The target is the 50S ribosomal protein L29 from Candidatus Peregrinibacteria, and the binder is a small designed protein.

Target: MTKQTSIAELRRMQIKDLLGEIRAQEHTVSKLRLGVKLRKEKDTAKYRGEKRQLARMCTVLAEKQTEELPAQKPGSTVSVSQKSAAKHAHSPSKKS
Starting binder: SNPLSVLEVYDRAAGYTRRVLREAPGAEPDAIIAEIRTFTLRLAERNGFEDAEFIANNVADVVRRVAQ

Structure prediction before any mutation:
């Protein structure tokens, strides 16, 4: 019975599907946190484990978003240099 | 003007639940659950969650186990 999705499976998911899984995990973590806070700390190990999984999923999401946007995250803020200009020139891809 | 995250909605519900339990320490569990569910539902709806009823029901489930 597989309770937690492995990092390999997370890396194979499309961003859209990963976002849905993250939302489901957010609910799981939040429900456990609520129970811990209202019942004085029972089950804190389970809560911490699910919170760690959520952090792992978010890390994978950030990696996927960066890999799909080659120029947007790394150093481009508004980017864009008005992308149109880059389009007409075969911009050298920032080989610095 | 950024909406709350899911975690923040649940956290606000936890704080409100503690306040209600402290202020009405003999209240009927169903009344407490309904109060907390309504608070959570409204908060989630104001923040744009399409699953606001799911959130509210999850919170109610936990409160039911805590309220006497």
């Amino acid at each position: 019975m597989t309770k937690q999705t492995s990092i390999a499976e997370l890396r194979r998911m499309q961003i859209k599907d990963l976002l849905g899984e993250i939302r489901a995990q957010e609910h799981t973590v939040s429900k456990l946190r609520l129970g811990v806070k209202l019942r004085k700390e029972k089950d804190t190990a389970k809560y911490r484990g699910e919170k760690r999984q959520l952090a792992r999923m978010c890390t994978v999401l950030a990696e996927k978003q960066t890999e799909e946007l080659p120029a947007q995250k790394p150093g481009s803020t508004v980017s864009v240099s008005q992308k149109s200009a880059a389009k007409h020139a075969h911009s050298p891809s920032k080989k610095s | 003007s950024n909406p709350l995250s899911v975690l923040e909605v649940y956290d606000r519900a936890a704080g409100y639940t503690r306040r209600v339990l402290r202020e009405a320490p003999g209240a009927e569990p169903d009344a407490i659950i309904a109060e907390i569910r309504t608070f959570t539902l409204r908060l989630a709806e104001r923040n744009g969650f399409e699953d606001a009823e799911f959130i509210a029901n999850n919170v109610a489930d936990v409160v039911r186990r805590v309220a006497q």

Nobody has measured any of this binding in the lab: the structures, and every call on which design binds better, are computed.

The first mutant is V62F. After this change, the binder is predicted to show a large loss in affinity relative to the parent, which here is the starting design. V62 sits on the binder's helix 3, where it packs against K31 and L34 of the target. With phenylalanine there, the model finds no reliable placement for the binder, so we can't read any new contacts. My inference is size: the bulky ring probably doesn't fit where the small valine did. The parent stays.

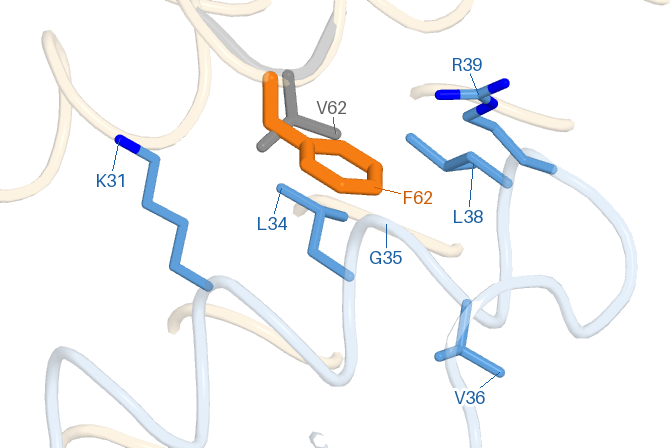
V62F near the target's K31, L34 and L38, laid onto the earlier design's pose, with the old side chain gray, the new one orange and the target's residues blue. Each close-up shows one of several predicted models, with close polar atoms joined by dashes; the discussion ignores those that don't recur across predictions.

Now helix 1, and the change Y10Q. The affinity for the target is much lower in the prediction. In the parent, Y10 hydrogen-bonds to the target's H27 and packs on S30 and K31. Glutamine is polar and could in principle still hydrogen-bond, but it has no aromatic ring, and that is probably what is missed. The modelled complex is too uncertain to show what Q10 does. We keep Y10.

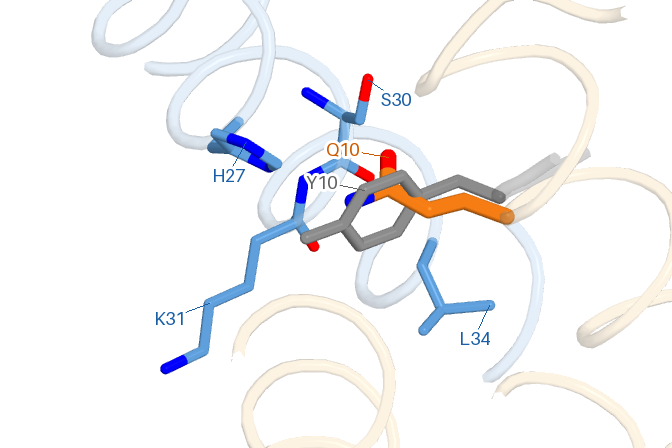
Y10Q near the target's H27, S30 and K31, laid onto the earlier design's pose.

Same position, smaller side chain: Y10S. When this change is applied, contact with the target should weaken, and by a lot, according to the model. Serine keeps a hydroxyl but loses the ring and most of the bulk that lies against the target's S30 and K31. So a hydroxyl alone is probably not enough here. Again there is no dependable pose to inspect, and the parent is unchanged.

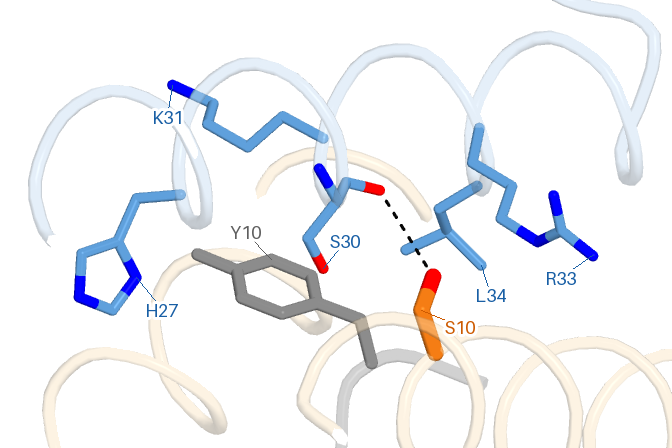
Y10S near the target's H27, S30 and K31.

The next mutant carries two changes, L7P/R65E. It is predicted to gain affinity for the target, a plain improvement. On helix 1, L7 packs on the target's S30, and P7 makes only a faint contact there. On helix 3, R65 sits close to the target's R39, positive beside positive, while E65 packs on the target's K40. Swapping a repelling charge for an attracting one is a sensible explanation, but the two changes came together, so neither gets the credit. Both go into the new parent.

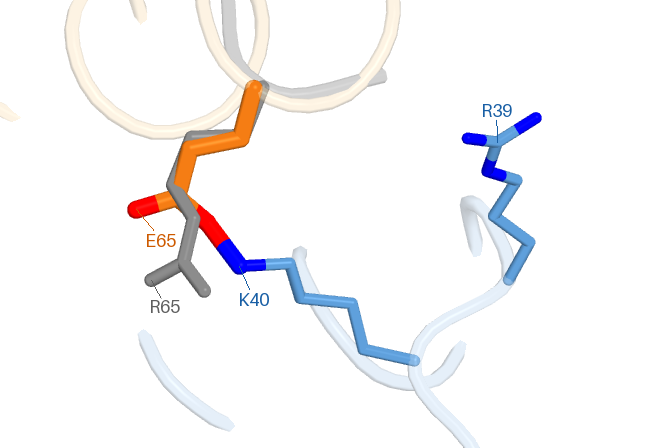
R65E near the target's R39 and K40.

On that parent we try D51E, in the loop before helix 3. After it, the binder is predicted to show a gain in affinity over the running best. D51 already has a salt bridge with the target's R23 and a hydrogen bond to H27. E51 keeps both and also packs on H27, and the binder's V6 now packs on R23. Glutamate has the same charge on a longer arm, which probably lets it cover more of this corner. E51 is carried forward.

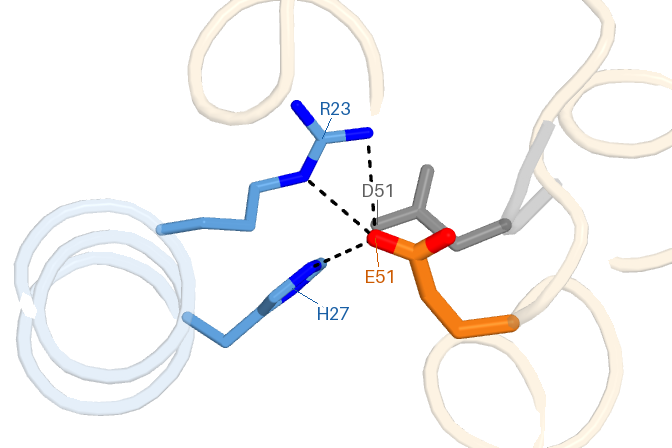
D51E near the target's R23 and H27.

Back to tyrosine 10, this time with a partner: Y10Q/N58M. The affinity for the target is much lower, again as a prediction. The parent's Y10 holds H27, S30 and K31 of the target, and N58, on helix 3, packs on K31. Neither new side chain can be placed with confidence. Y10Q brought a large drop by itself in the earlier parent, so it is a likely contributor; what N58M adds, we can't tell. Both are dropped.

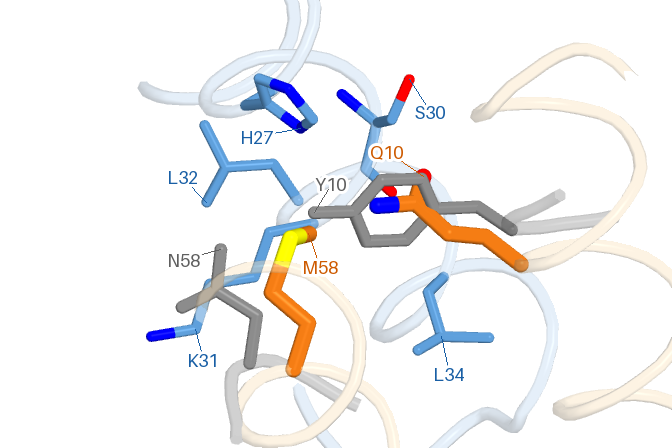
Y10Q/N58M near the target's H27, S30 and K31, laid onto the earlier design's pose.

Staying on helix 1, we make D11N/A14T. When these are applied, contact with the target should persist about unchanged in strength. D11 forms a salt bridge with the target's R33 and K37; N11, which has no charge, keeps a hydrogen bond to R33. A14 only grazes L34, K37 and L38, whereas T14 packs on L34 and K37. The binder's Y10 also picks up packing on H27. Perhaps the added packing makes up for the lost charge. With no gain predicted, the parent keeps D11 and A14.

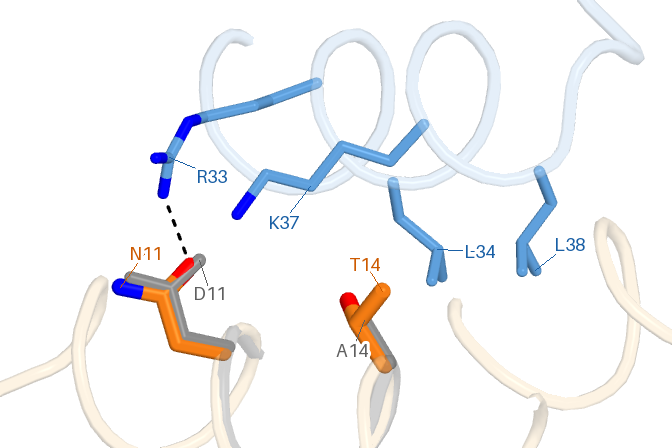
D11N/A14T near the target's R33, L34 and K37, with the old binder laid onto the new pose.

Next to that is G15, and the change is G15A. This mutant is predicted to lose a great deal of affinity for the target. Here the contacts don't explain the result: G15 has no steady contact with the target to lose, and the mutant gives no trustworthy pose. The change adds just one methyl group, so the trouble may lie within the binder itself, but that is a guess. Glycine stays.

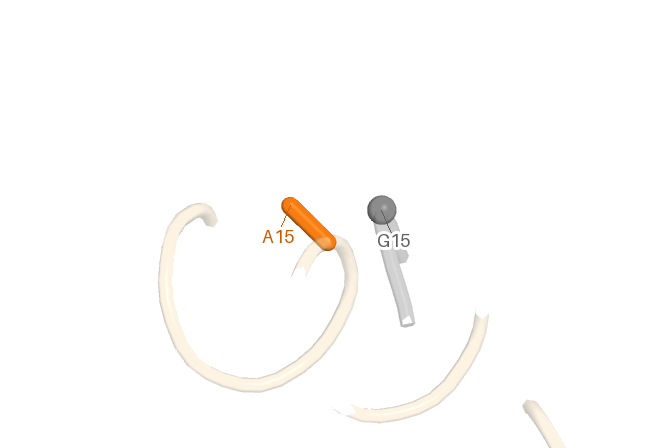
G15A on the binder's helix 1, with no target residue close enough to be drawn.

Over to helix 3 for N58D/V63I. After these changes, the binder is predicted to show a large loss in affinity relative to the running best. On paper, D58 looks good: it still packs on the target's K31 and adds a salt bridge to it. But the binder's D61 loses its own salt bridge with that same lysine. I63 touches L38 only lightly, just as V63 did. One reading is that D58 merely takes over a charge pair that already existed. The parent keeps N58 and V63.

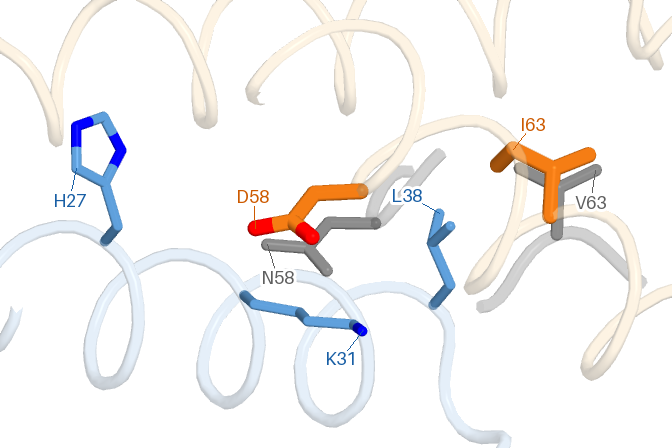
N58D/V63I near the target's H27, K31 and L38.

One turn of thought further along the helix, V59F. The affinity for the target is much lower, says the model. V59 packs on the target's L34. Phenylalanine is also hydrophobic, so polarity isn't the issue; more likely the ring is too big for the space. No firm pose comes out, so that stays an inference. Valine remains in the parent.

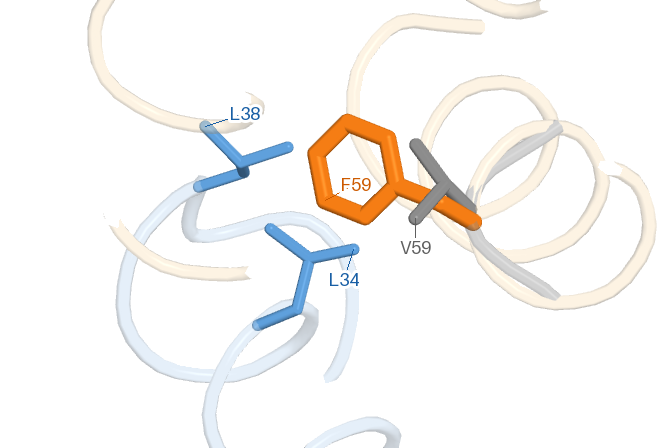
V59F near the target's L34 and L38, laid onto the earlier design's pose.

Now a charge reversal in the loop, together with a change on helix 3: E51K/F54M. When they are applied, contact with the target should weaken, a plain predicted loss. E51's salt bridge with the target's R23 and its contacts with H27 all go, and K51 finds no steady partner. The binder's V6 also loses its packing on R23. M54 still packs on H27, as F54 did. A lysine facing an arginine should repel it, so K51 is the likelier culprit, though the pair wasn't separated. The parent stands.

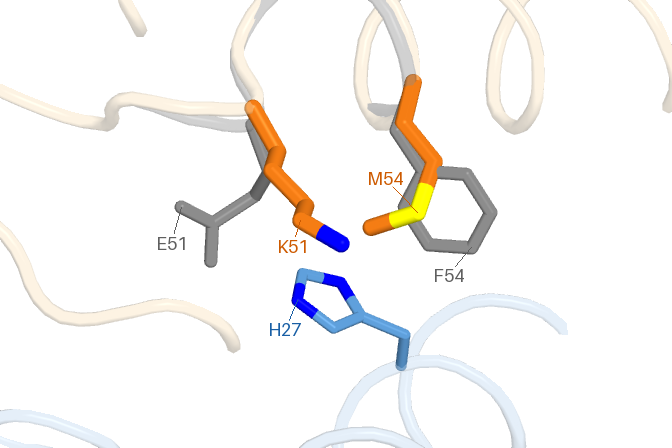
E51K/F54M near the target's H27, with the old binder laid onto the new pose.

Another pair with position 10 in it: Y10T/I55L. The mutant is predicted to lose affinity for the target, again by a wide margin. Y10 has its usual contacts with H27, S30 and K31, and I55, on helix 3, packs on H27 too. Threonine, like serine, offers a hydroxyl without a ring, which probably hurts. I55L is a mild swap between hydrophobic residues, but we never see it alone, and the pose is unreliable. Neither change is kept.

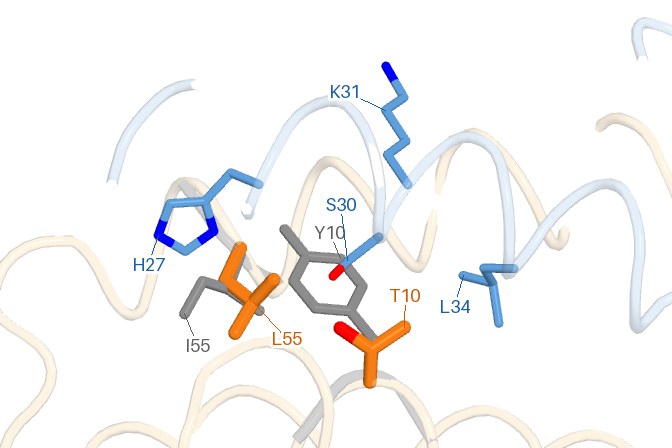
Y10T/I55L near the target's H27, S30 and K31, laid onto the earlier design's pose.

Then Y10E/E65D. After these changes, the binder is predicted to show a large loss in affinity relative to the running best. A negative charge at position 10 might seem attractive beside the target's K31, but it comes at the cost of the tyrosine ring. At position 65, aspartate keeps the charge on a shorter side chain, where E65 packs on the target's K40. With no confident model of the mutant, we can't divide the blame. Y10 and E65 stay.

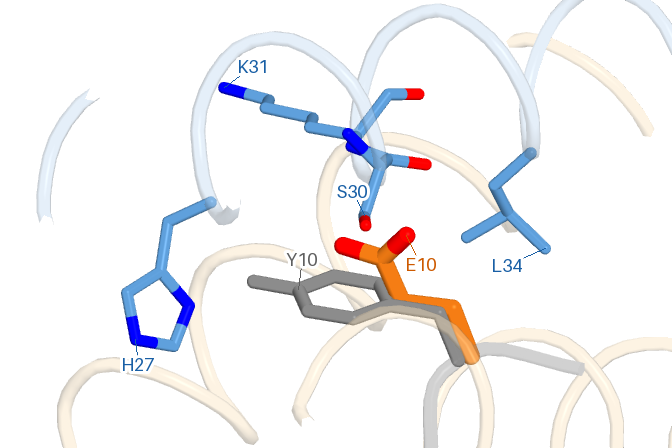
Y10E near the target's H27, S30 and K31, laid onto the earlier design's pose.

Remember N58D/V63I? Here is N58D by itself. The predicted affinity for the target is lower, a plain drop rather than a large one. D58 packs on the target's K31 and forms a salt bridge with it, so the listed contacts actually improve, and they don't explain the loss. What we do learn is that N58D is unfavorable even without V63I, and that the pair fares worse still. Asparagine stays.

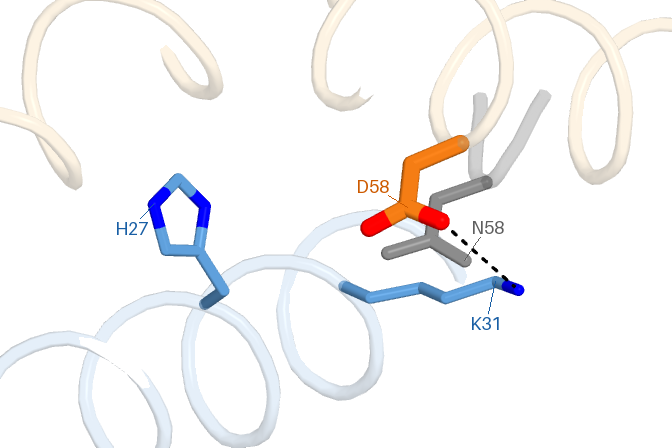
N58D near the target's H27 and K31.

On helix 1 again, Y10M/A14F. When these are applied, contact with the target should weaken severely. Methionine is hydrophobic and fairly large, but it has neither the ring nor the hydroxyl of Y10. F14 puts a big ring where A14 only brushes the target's L34, K37 and L38, so crowding is plausible. Either change could be responsible, and the pose is too uncertain to help. The parent is as before.

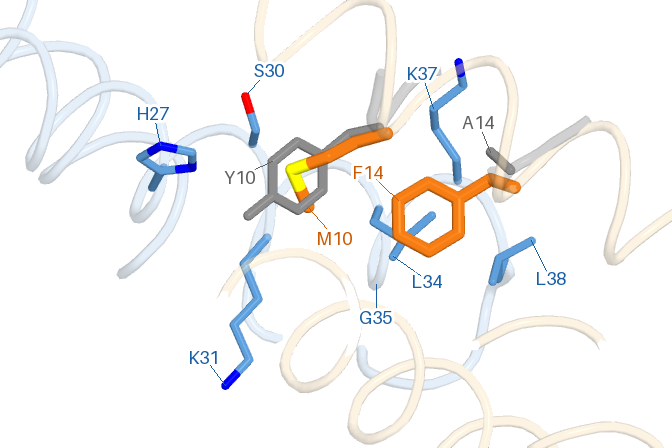
Y10M/A14F near the target's H27, S30, K31 and L34, laid onto the earlier design's pose.

At the far end of helix 3, E65V. This mutant is predicted to keep the affinity of the running best. E65 packs on the target's K40; V65 packs on R39 instead. One modest contact replaces another, which fits the even result, and it suggests that a negative charge isn't essential at this position. With nothing gained, E65 remains.

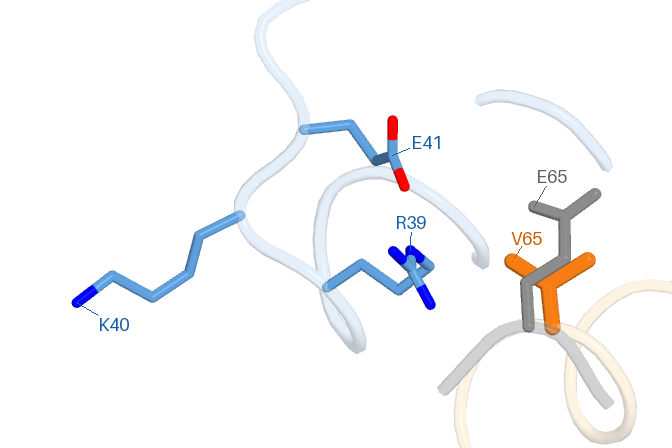
E65V near the target's R39, K40 and E41.

And now R18M/F49I, one change on helix 1 and one in the loop. After them, the binder is predicted to show a gain in affinity over the running best, a plain one. R18 hydrogen-bonds to the backbone of the target's K37; M18 packs on L38 instead. F49 packs on R23, and I49 hardly reaches it. Elsewhere, V6 loses its packing on E26, and D61 its salt bridge with K31. So several contacts go, yet the prediction improves. A hydrophobic side chain does suit L38, and a positive one leaves a lysine-rich neighborhood, but the two changes weren't separated. Both are carried forward.

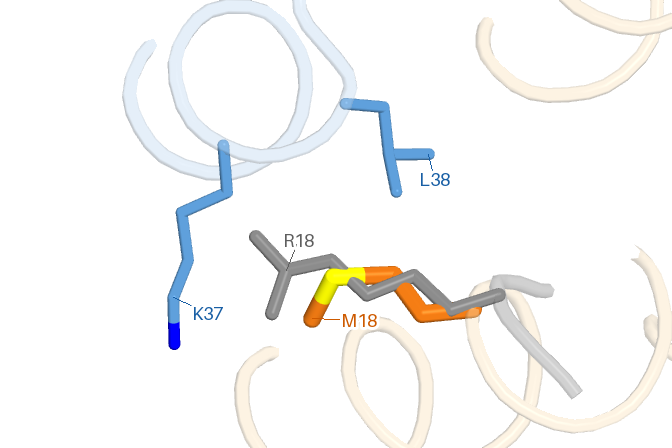
R18M near the target's K37 and L38.

That makes this last parent the overall best, with L7P, R18M, F49I, D51E and R65E together. It is predicted to bind far better than the starting design.

Final binder: SNPLSVPEVYDRAAGYTMRVLREAPGAEPDAIIAEIRTFTLRLAERNGIEEAEFIANNVADVVREVAQ

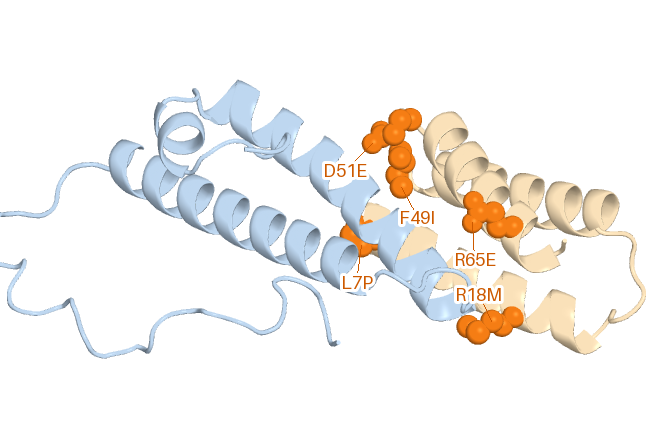
The whole final complex, target pale blue and binder pale orange, with the side chains that differ from the start as orange spheres.

So what does this target want from a binder? Its surface here is a helix with a hydrophobic strip, L34 and L38, lined by positive residues, with H27 toward one end. The predictions favor a tyrosine at binder position 10, against H27 and S30: glutamine and serine each cost a lot alone, and threonine, glutamate and methionine did so in company. They favor small hydrophobic residues at 59 and 62, facing L34; phenylalanine is to be avoided at both. Near R23 and H27, position 51 wants an acid, glutamate over aspartate, and probably not lysine.

Other positions are less settled. D11 pairs with R33 and K37, yet asparagine was tolerated alongside A14T. Position 65 takes glutamate or valine equally well, and moving away from arginine looks sensible, though that change came with L7P. Methionine at 18 suits L38, with the same doubt because of F49I. Keep N58, since an extra acid there doesn't help even with K31 in reach, and keep G15, which matters for reasons the contacts don't show. In general, the predictions favor acids near the target's positive residues, compact hydrophobic side chains over its leucines, and caution about adding bulk or positive charge.